User: What is the target, and where does the binder sit?

Model: It is a bacterial DUF47 domain-containing protein, possibly just one domain of it. The site is a mostly helical surface with many acidic side chains and some nonpolar ones.

User: The target sequence is: MFRLIPREEKFFEFFEKAANNILEGARILVQMTEEGGANLQERWKRLEELEHVGDKITHQIIRELNRTFITPIDREDIHSLAVALDDVMDLIEASAARMSMYKIKQPTEEAGKLAHVILKSAEEIVKAVSSPERLDDVMEHCIEINRLENMADEISREAIADLFDKGHDPIDVIKWKEIYETMETTTDRCEDAANIVESLVLKST

The starting design, a 74-residue minibinder, is: RRRRRRRSKRARRRAHLRELARRWLANGASPDSRAFRAIIGRLRSKRGRRILRSLARRGDIPFAHARFLLRAAQ

Computed backbone of the complex, before any changes:
């Protein structure tokens, strides 16, 4: 039961803000994998701004946690969720940073697929933290995020293997291996956040 | 700002599934529980089934309960 204590509601307001920030970042990352070329640095600059916004939200959560002496929700889980959400935003920005720094002109189909998995994971995170009282729906969102990470793992492994099968330019292999690994790690951190939310639901009942 | 845990994701997944199983067993192994649903969702993948079998071999869950979960996920 999530609605009994105002302090718990405030933490979920912060989590919702962090999740919506991640969602906007994921949308921009998808745009970058569709566009390539001319707008990479402008898109990356926007993501850098969103990463700073996410960092500020994380500091607000930690500050509120330090001001709250009695929390009915496990304090370690609040802190871990804040950190996990911050990591997701950081990795979205890191993926964009690599695309911009490596001057990617023609994004691969696989990068597009991975960015869309990140987008779908971000959507599920928003749903999970926006209506925390809907416990069964929250559980389904967390389960879906796990499925999405499994999908990203498969996509990235196949994409990396393909880099070595076709005599690609070694510089392109380095660039794309790093980009794919960063995007897959983003979904891994989304799964970490989902597991923490799942634990909070299980502990609250 | 720190980056962490890339090489430990397998360990994190195993630990989480182990915790779900412990909660499920502590609540009487009910198929109507949220812990059960979370386990079943993960067992729909080959990776999840592999982890559960590993937990059973290590003694983290009784073999009979692991078999029940695997059948329920079909």
């Amino acid at each position: 039961m999530f609605r009994l204590i105002p302090r718990e509601e405030k933490f979920f307001e912060f989590f919702e803000k962090a999740a919506n920030n991640i969602l906007e970042g994921a949308r921009i990352l998808v745009q970058m994998t569709e566009e390539g070329g001319a707008n990479l640095q402008e898109r990356w600059k926007r993501l850098e701004e969103l990463e700073h916004v996410g960092d500020k939200i994380t500091h607000q959560i930690i500050r509120e946690l330090n001001r709250t002496f009695i929390t009915p929700i496990d304090r370690e889980d609040i802190h871990s969720l804040a950190v996990a959400l911050d990591d997701v935003m950081d990795l979205i920005e890191a993926s964009a940073a690599r695309m911009s720094m490596y001057k990617i002109k023609q994004p691969t189909e696989e990068a597009g697929k991975l960015a869309h998995v990140i987008l779908k994971s971000a959507e599920e995170i928003v749903k999970a933290v926006s209506s925390p009282e809907r416990l069964d729906d929250v559980m389904e969102h967390c389960i879906e995020i796990n499925r999405l990470e499994n999908m990203a793992d498969e996509i990235s492994r196949e994409a990396i293997a393909d880099l070595f099968d076709k005599g690609h330019d070694p510089i392109d292999v380095i660039k794309w291996k790093e980009i794919y690994e960063t995007m897959e790690t983003t979904t891994d951190r989304c799964e970490d956040a989902a597991n923490i939310v799942e634990s909070l639901v299980l502990k609250s009942t | 700002r720190r980056r962490r845990r890339r090489r430990s994701k397998r360990a994190r997944r195993r630990a989480h599934l182990r915790e779900l199983a412990r909660r499920w067993l502590a609540n009487g192994a009910s198929p109507d529980s949220r812990a059960f649903r979370a386990i079943i969702g993960r067992l729909r993948s080959k990776r999840g089934r592999r982890i559960l079998r590993s937990l059973a071999r290590r003694g983290d869950i009784p073999f009979a309960h692991a078999r029940f979960l695997l059948r329920a996920a079909q």

How certain are the answers?

Model: Structures and outcomes alike are computed, not measured, and may be mistaken. Each design is compared with the incumbent, the best so far.

User: In the binder's first helix, His16 touches target Asn195 and hydrogen-bonds to Glu198, while Arg23 rests on Leu202 near Lys203. Is H16D/R23I harmful or helpful?

Model: Very harmful, the predictions say. No reliable binding arrangement emerges. Aspartate may be repelled by target Glu198, but the edits aren't separated.

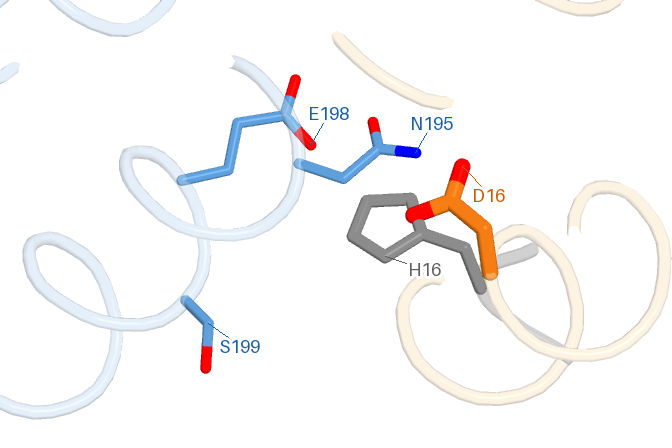
H16D near target Asn195, Glu198 and Ser199, with the old side chain gray, the new one orange and target residues blue. Each close-up shows one of several predicted models, with close polar atoms joined by dashes; some don't hold up in repeat predictions, and the text doesn't count them.

User: Does R23H, replacing that arginine beside target Leu202 and Lys203, reduce predicted affinity?

Model: No, it seems to increase, and this becomes the incumbent. His23 keeps the Leu202 contact and hydrogen-bonds to its backbone, while binder Glu19 gains a hydrogen bond to target Ser199. Removing a positive charge near Lys203 probably helps.

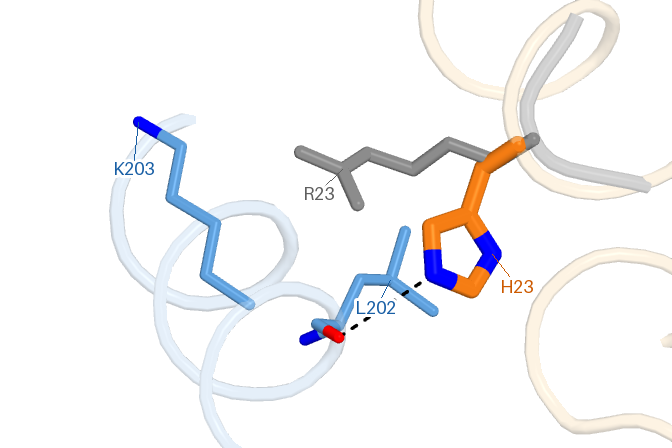
R23H beside target Leu202 and Lys203.

User: Binder Ala64, in the fourth helix, has no lasting target contact. So if I introduce A64R, does predicted binding go down?

Model: No, it holds steady. Arginine makes no lasting contact either, presumably being too far from the target. The incumbent stays.

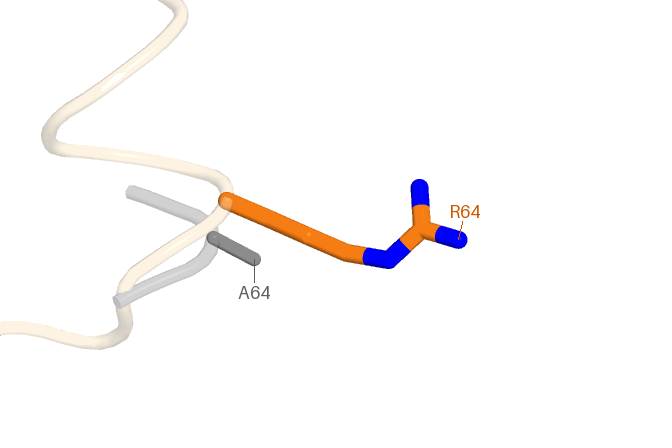
A64R, with no target residue close enough to draw.

User: Binder His23 holds target Leu202, and Gly41, in the second helix, grazes Ile143 and Asn146. True or false: with H23L/G41A, predicted binding is weaker than the incumbent's.

Model: False; it is about equal, and neither edit is kept. Leu23 still touches Leu202 but loses the backbone hydrogen bond, while Ala41 settles against Ile143. A loss and a gain may cancel, or both may be minor.

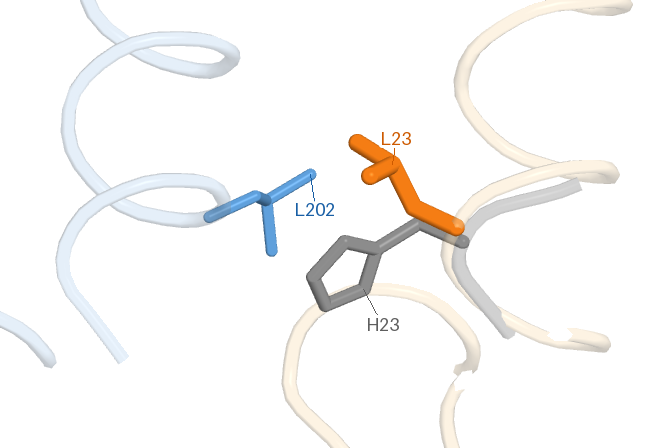
H23L beside target Leu202.

User: The binder's second-helix Arg37 forms salt bridges with target Asp136 and Glu140, and loop residue Ser45 brushes Asn150. Is the predicted effect of R37N/S45T on affinity positive, negative or null?

Model: Null, so the incumbent stands. Asn37 gives up the bridges and only skims Ile143, while Thr45 leans on Asn150. Those bridges may be worth little, or the threonine may compensate.

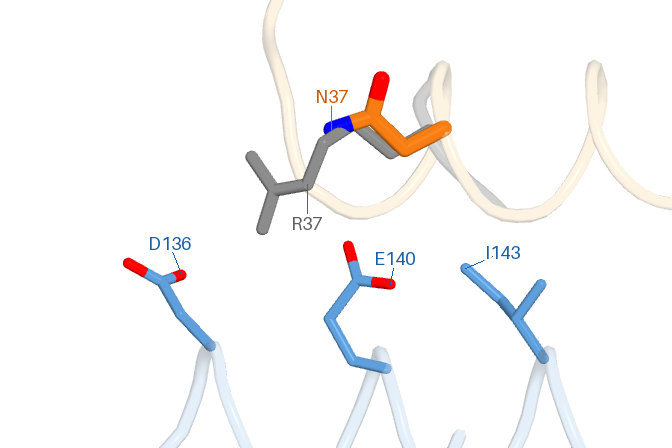
R37N near target Asp136, Glu140 and Ile143.

User: Binder Arg34, on the same helix, lies across target Leu135 and Met139 and pairs with Asp136. Is R34N harmful or helpful?

Model: Harmful, by prediction. Asn34 retains only Met139. Arginine probably suits this spot because its long stem covers nonpolar residues while its charged tip reaches the acid.

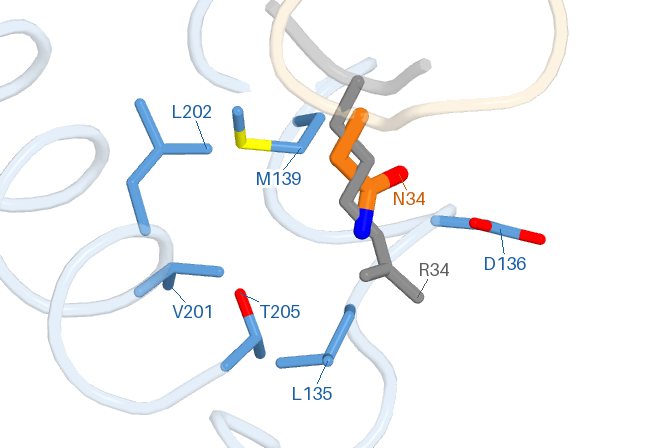
R34N near target Leu135, Asp136 and Met139.

User: Binder Lys9, in the first helix, bridges to target Glu184 and lies against Asp188. Does K9E reduce predicted affinity?

Model: Yes, it seems to fall sharply. Glu9 pairs with target Arg189 but sits near Asp192. The binder shifts, and its Arg12 loses salt bridges to Asp188 and Asp192. This acidic patch likely tolerates an added negative charge poorly.

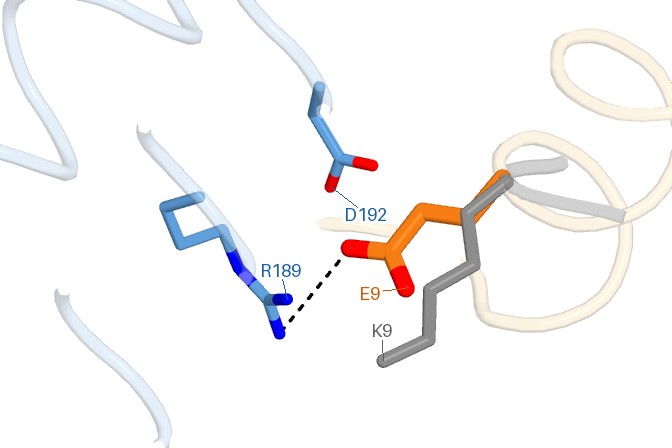
K9E near target Arg189 and Asp192, with the old binder laid onto the new pose.

User: The binder's second-helix Arg42 touches target Asn146, hydrogen-bonds to Asn195 and pairs with Glu198. So if I introduce R42E, does predicted binding go down?

Model: Yes, it drops steeply, and no dependable placement is found. Glutamate presumably turns attraction to Glu198 into repulsion, and cannot donate a hydrogen bond as arginine does.

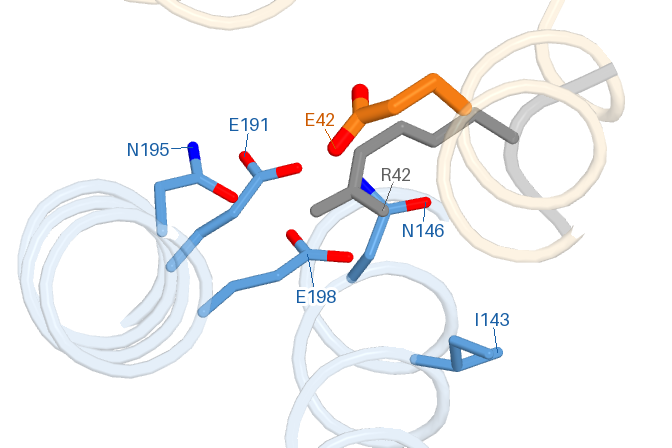
R42E among target Ile143, Asn146, Glu191, Asn195 and Glu198.

User: In the binder's first helix, Glu19 hydrogen-bonds to target Ser199, and Leu20 lightly meets Glu198 and Leu202. True or false: with E19Q/L20R, predicted binding is weaker than the incumbent's.

Model: True, much weaker. The modelled complex is too uncertain for contacts to explain why. Arg20 might crowd the interface, or Glu19's charge might matter.

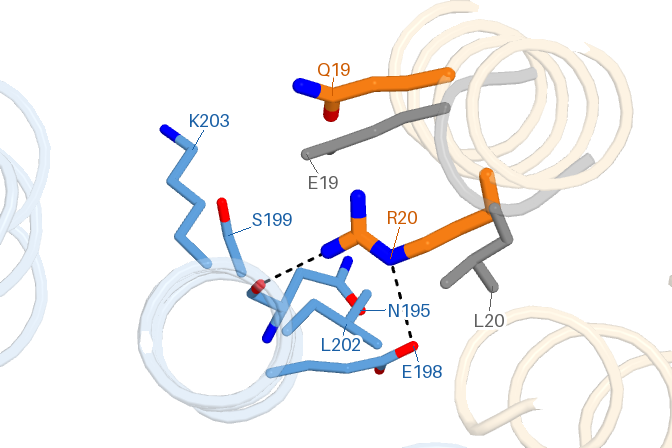
E19Q/L20R near target Glu198, Ser199, Leu202 and Lys203.

User: Binder Ile40 has no persistent target contact, and its neighbor Gly41 grazes target Ile143 and Asn146. Is the predicted effect of I40V/G41A positive, negative or null?

Model: Positive, and both edits enter the incumbent. Val40 stays off the target, while Ala41 nestles against Ile143. Its methyl plausibly fills a gap and steadies the helix. However, G41A brought no net gain alongside H23L, so the credit stays with the pair.

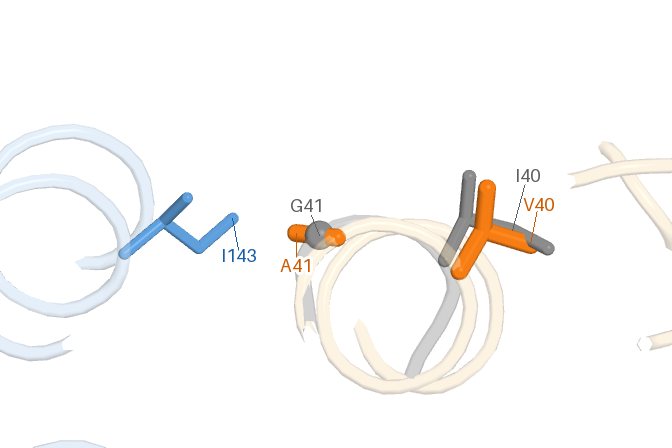
I40V/G41A beside target Ile143.

User: Binder Glu19 bonds to target Ser199, and Arg42 engages Asn146, Asn195 and Glu198. Is E19L/R42V harmful or helpful?

Model: Very harmful, according to the predictions. Leu19 rests on Ser199 and Lys203, and Val42 scarcely reaches Asn146. The binder moves, and its Lys9, Arg12 and Arg13 lose their bridges to target Glu184, Asp188 and Glu149, respectively. Losing Arg42's polar contacts is a likely cause, consistent with R42E, though Leu19 may contribute.

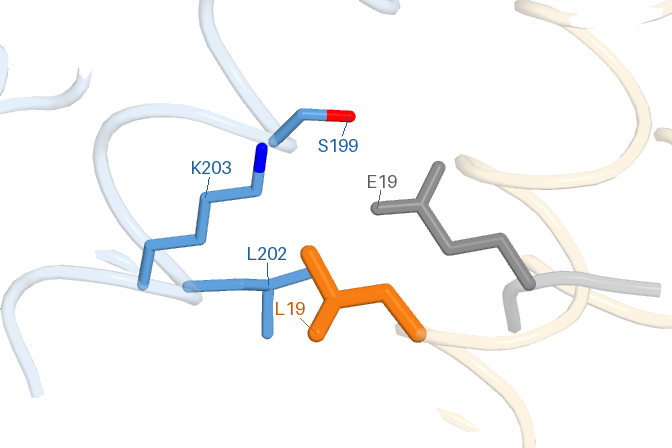
E19L near target Ser199, Leu202 and Lys203.

User: Binder His16 contacts target Asn195 and Glu198, while second-helix Ala38 just brushes Met139, Ile143 and Glu198. Does H16D/A38G reduce predicted affinity?

Model: Yes, it seems to plunge, leaving no trustworthy docking. Both designs carrying Asp16 fare badly, which suggests repulsion from Glu198. Neither isolates it, though, and glycine could also loosen the helix.

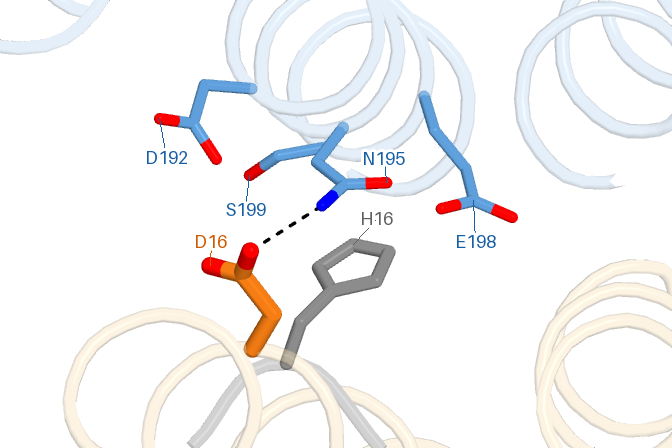
H16D near target Asp192, Asn195, Glu198 and Ser199.

User: The binder's first-helix Arg13 bridges to target Glu149, Asp188 and Glu191, and His16 still meets Asn195 and Glu198. So if I introduce R13K/H16Y, does predicted binding go down?

Model: No, it goes up, giving a new incumbent. Lys13 keeps Glu149 and Glu191. Tyr16 lies against Asn195 and Glu198, hydrogen-bonding to the former's backbone and to the latter. Binder Lys9 also gains bridges to target Glu149 and Asp153. The larger ring and the rearranged charges could both help.

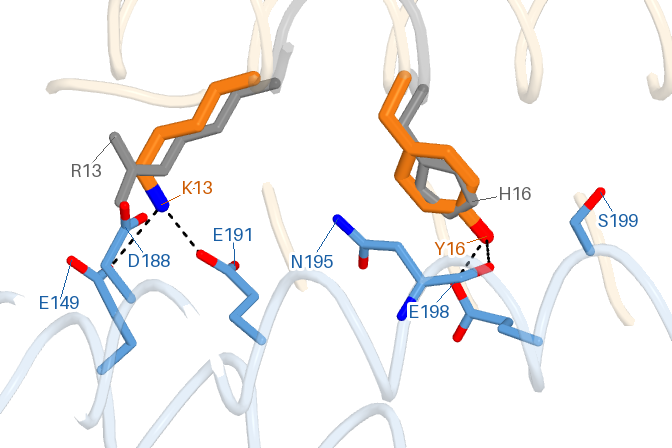
R13K/H16Y near target Glu149, Asp188, Glu191, Asn195 and Glu198.

User: Binder Arg12 pairs with target Asp188 and Asp192, close to Arg189, and Lys13 pairs with Glu149 and Glu191. True or false: with R12K/K13I, predicted binding is weaker than the incumbent's.

Model: True, it is weaker. Lys12 preserves the arginine's bridges, whereas Ile13 makes no lasting contact. That points to the lost charge at binder position 13, without proving it.

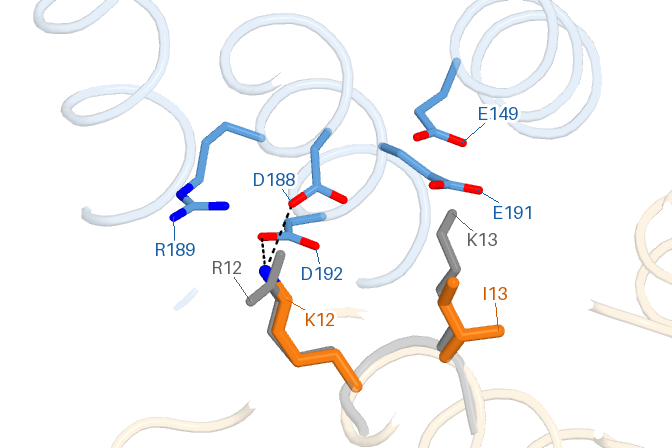
R12K/K13I near target Glu149, Asp188, Arg189, Glu191 and Asp192.

User: Binder Tyr16 holds target Asn195 and Glu198, and Ala38 skims Met139, Ile143 and Glu198. Is the predicted effect of Y16H/A38L positive, negative or null?

Model: Null, so the incumbent remains. His16 loses the backbone hydrogen bond and the close fit against Glu198, though it still hydrogen-bonds to that residue. Leu38 presses against Met139, Ile143, Glu198 and Leu202, which may offset the loss.

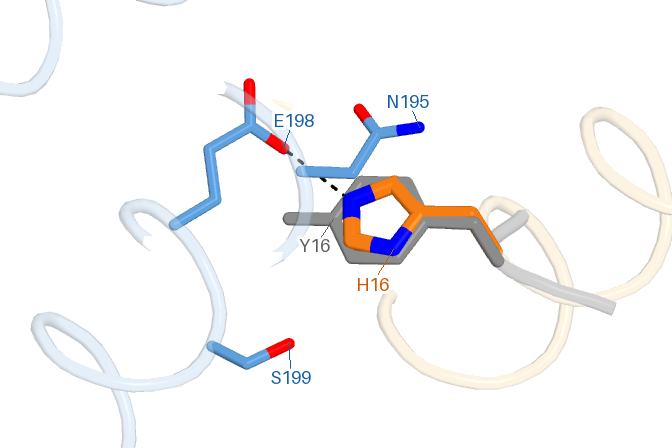
Y16H near target Asn195, Glu198 and Ser199.

User: Which design is best overall?

Model: The one carrying R13K/H16Y/R23H/I40V/G41A. It is predicted to bind far better than the start, with a confidently modelled interface.

Its sequence is: RRRRRRRSKRARKRAYLRELARHWLANGASPDSRAFRAIVARLRSKRGRRILRSLARRGDIPFAHARFLLRAAQ

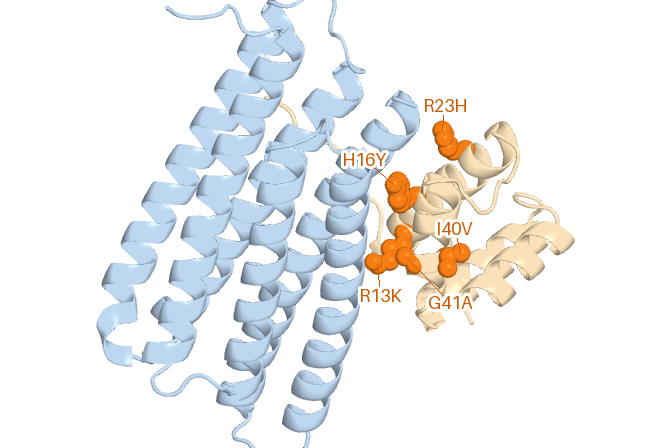
The final complex, with the target pale blue, the binder pale orange and side chains that differ from the start as orange spheres.

User: What does this target want from a binder?

Model: The predictions favor positive side chains at binder positions 9, 12 and 13, facing target Glu149, Asp153, Glu184, Asp188, Glu191 and Asp192. They favor arginine at 42, reaching Asn195 and Glu198, and at 34, spanning Leu135, Met139 and Asp136. Binder Arg47 also bridges to the acidic patch, but is untested.

Binder position 16 suits a hydrogen-bonding ring, tyrosine or histidine. At 23, histidine beats arginine beside target Leu202 and Lys203, and leucine seems tolerated. Alanine at 41 fits against target Ile143, with its gain seen only alongside Val40. Binder Glu19 is worth keeping, although it is never changed alone, while positions 37 and 64 look more forgiving.

The predictions argue against acids at binder positions 9, 42 and probably 16, and against trading the long, charged side chains at 13, 34 or 42 for short, neutral ones.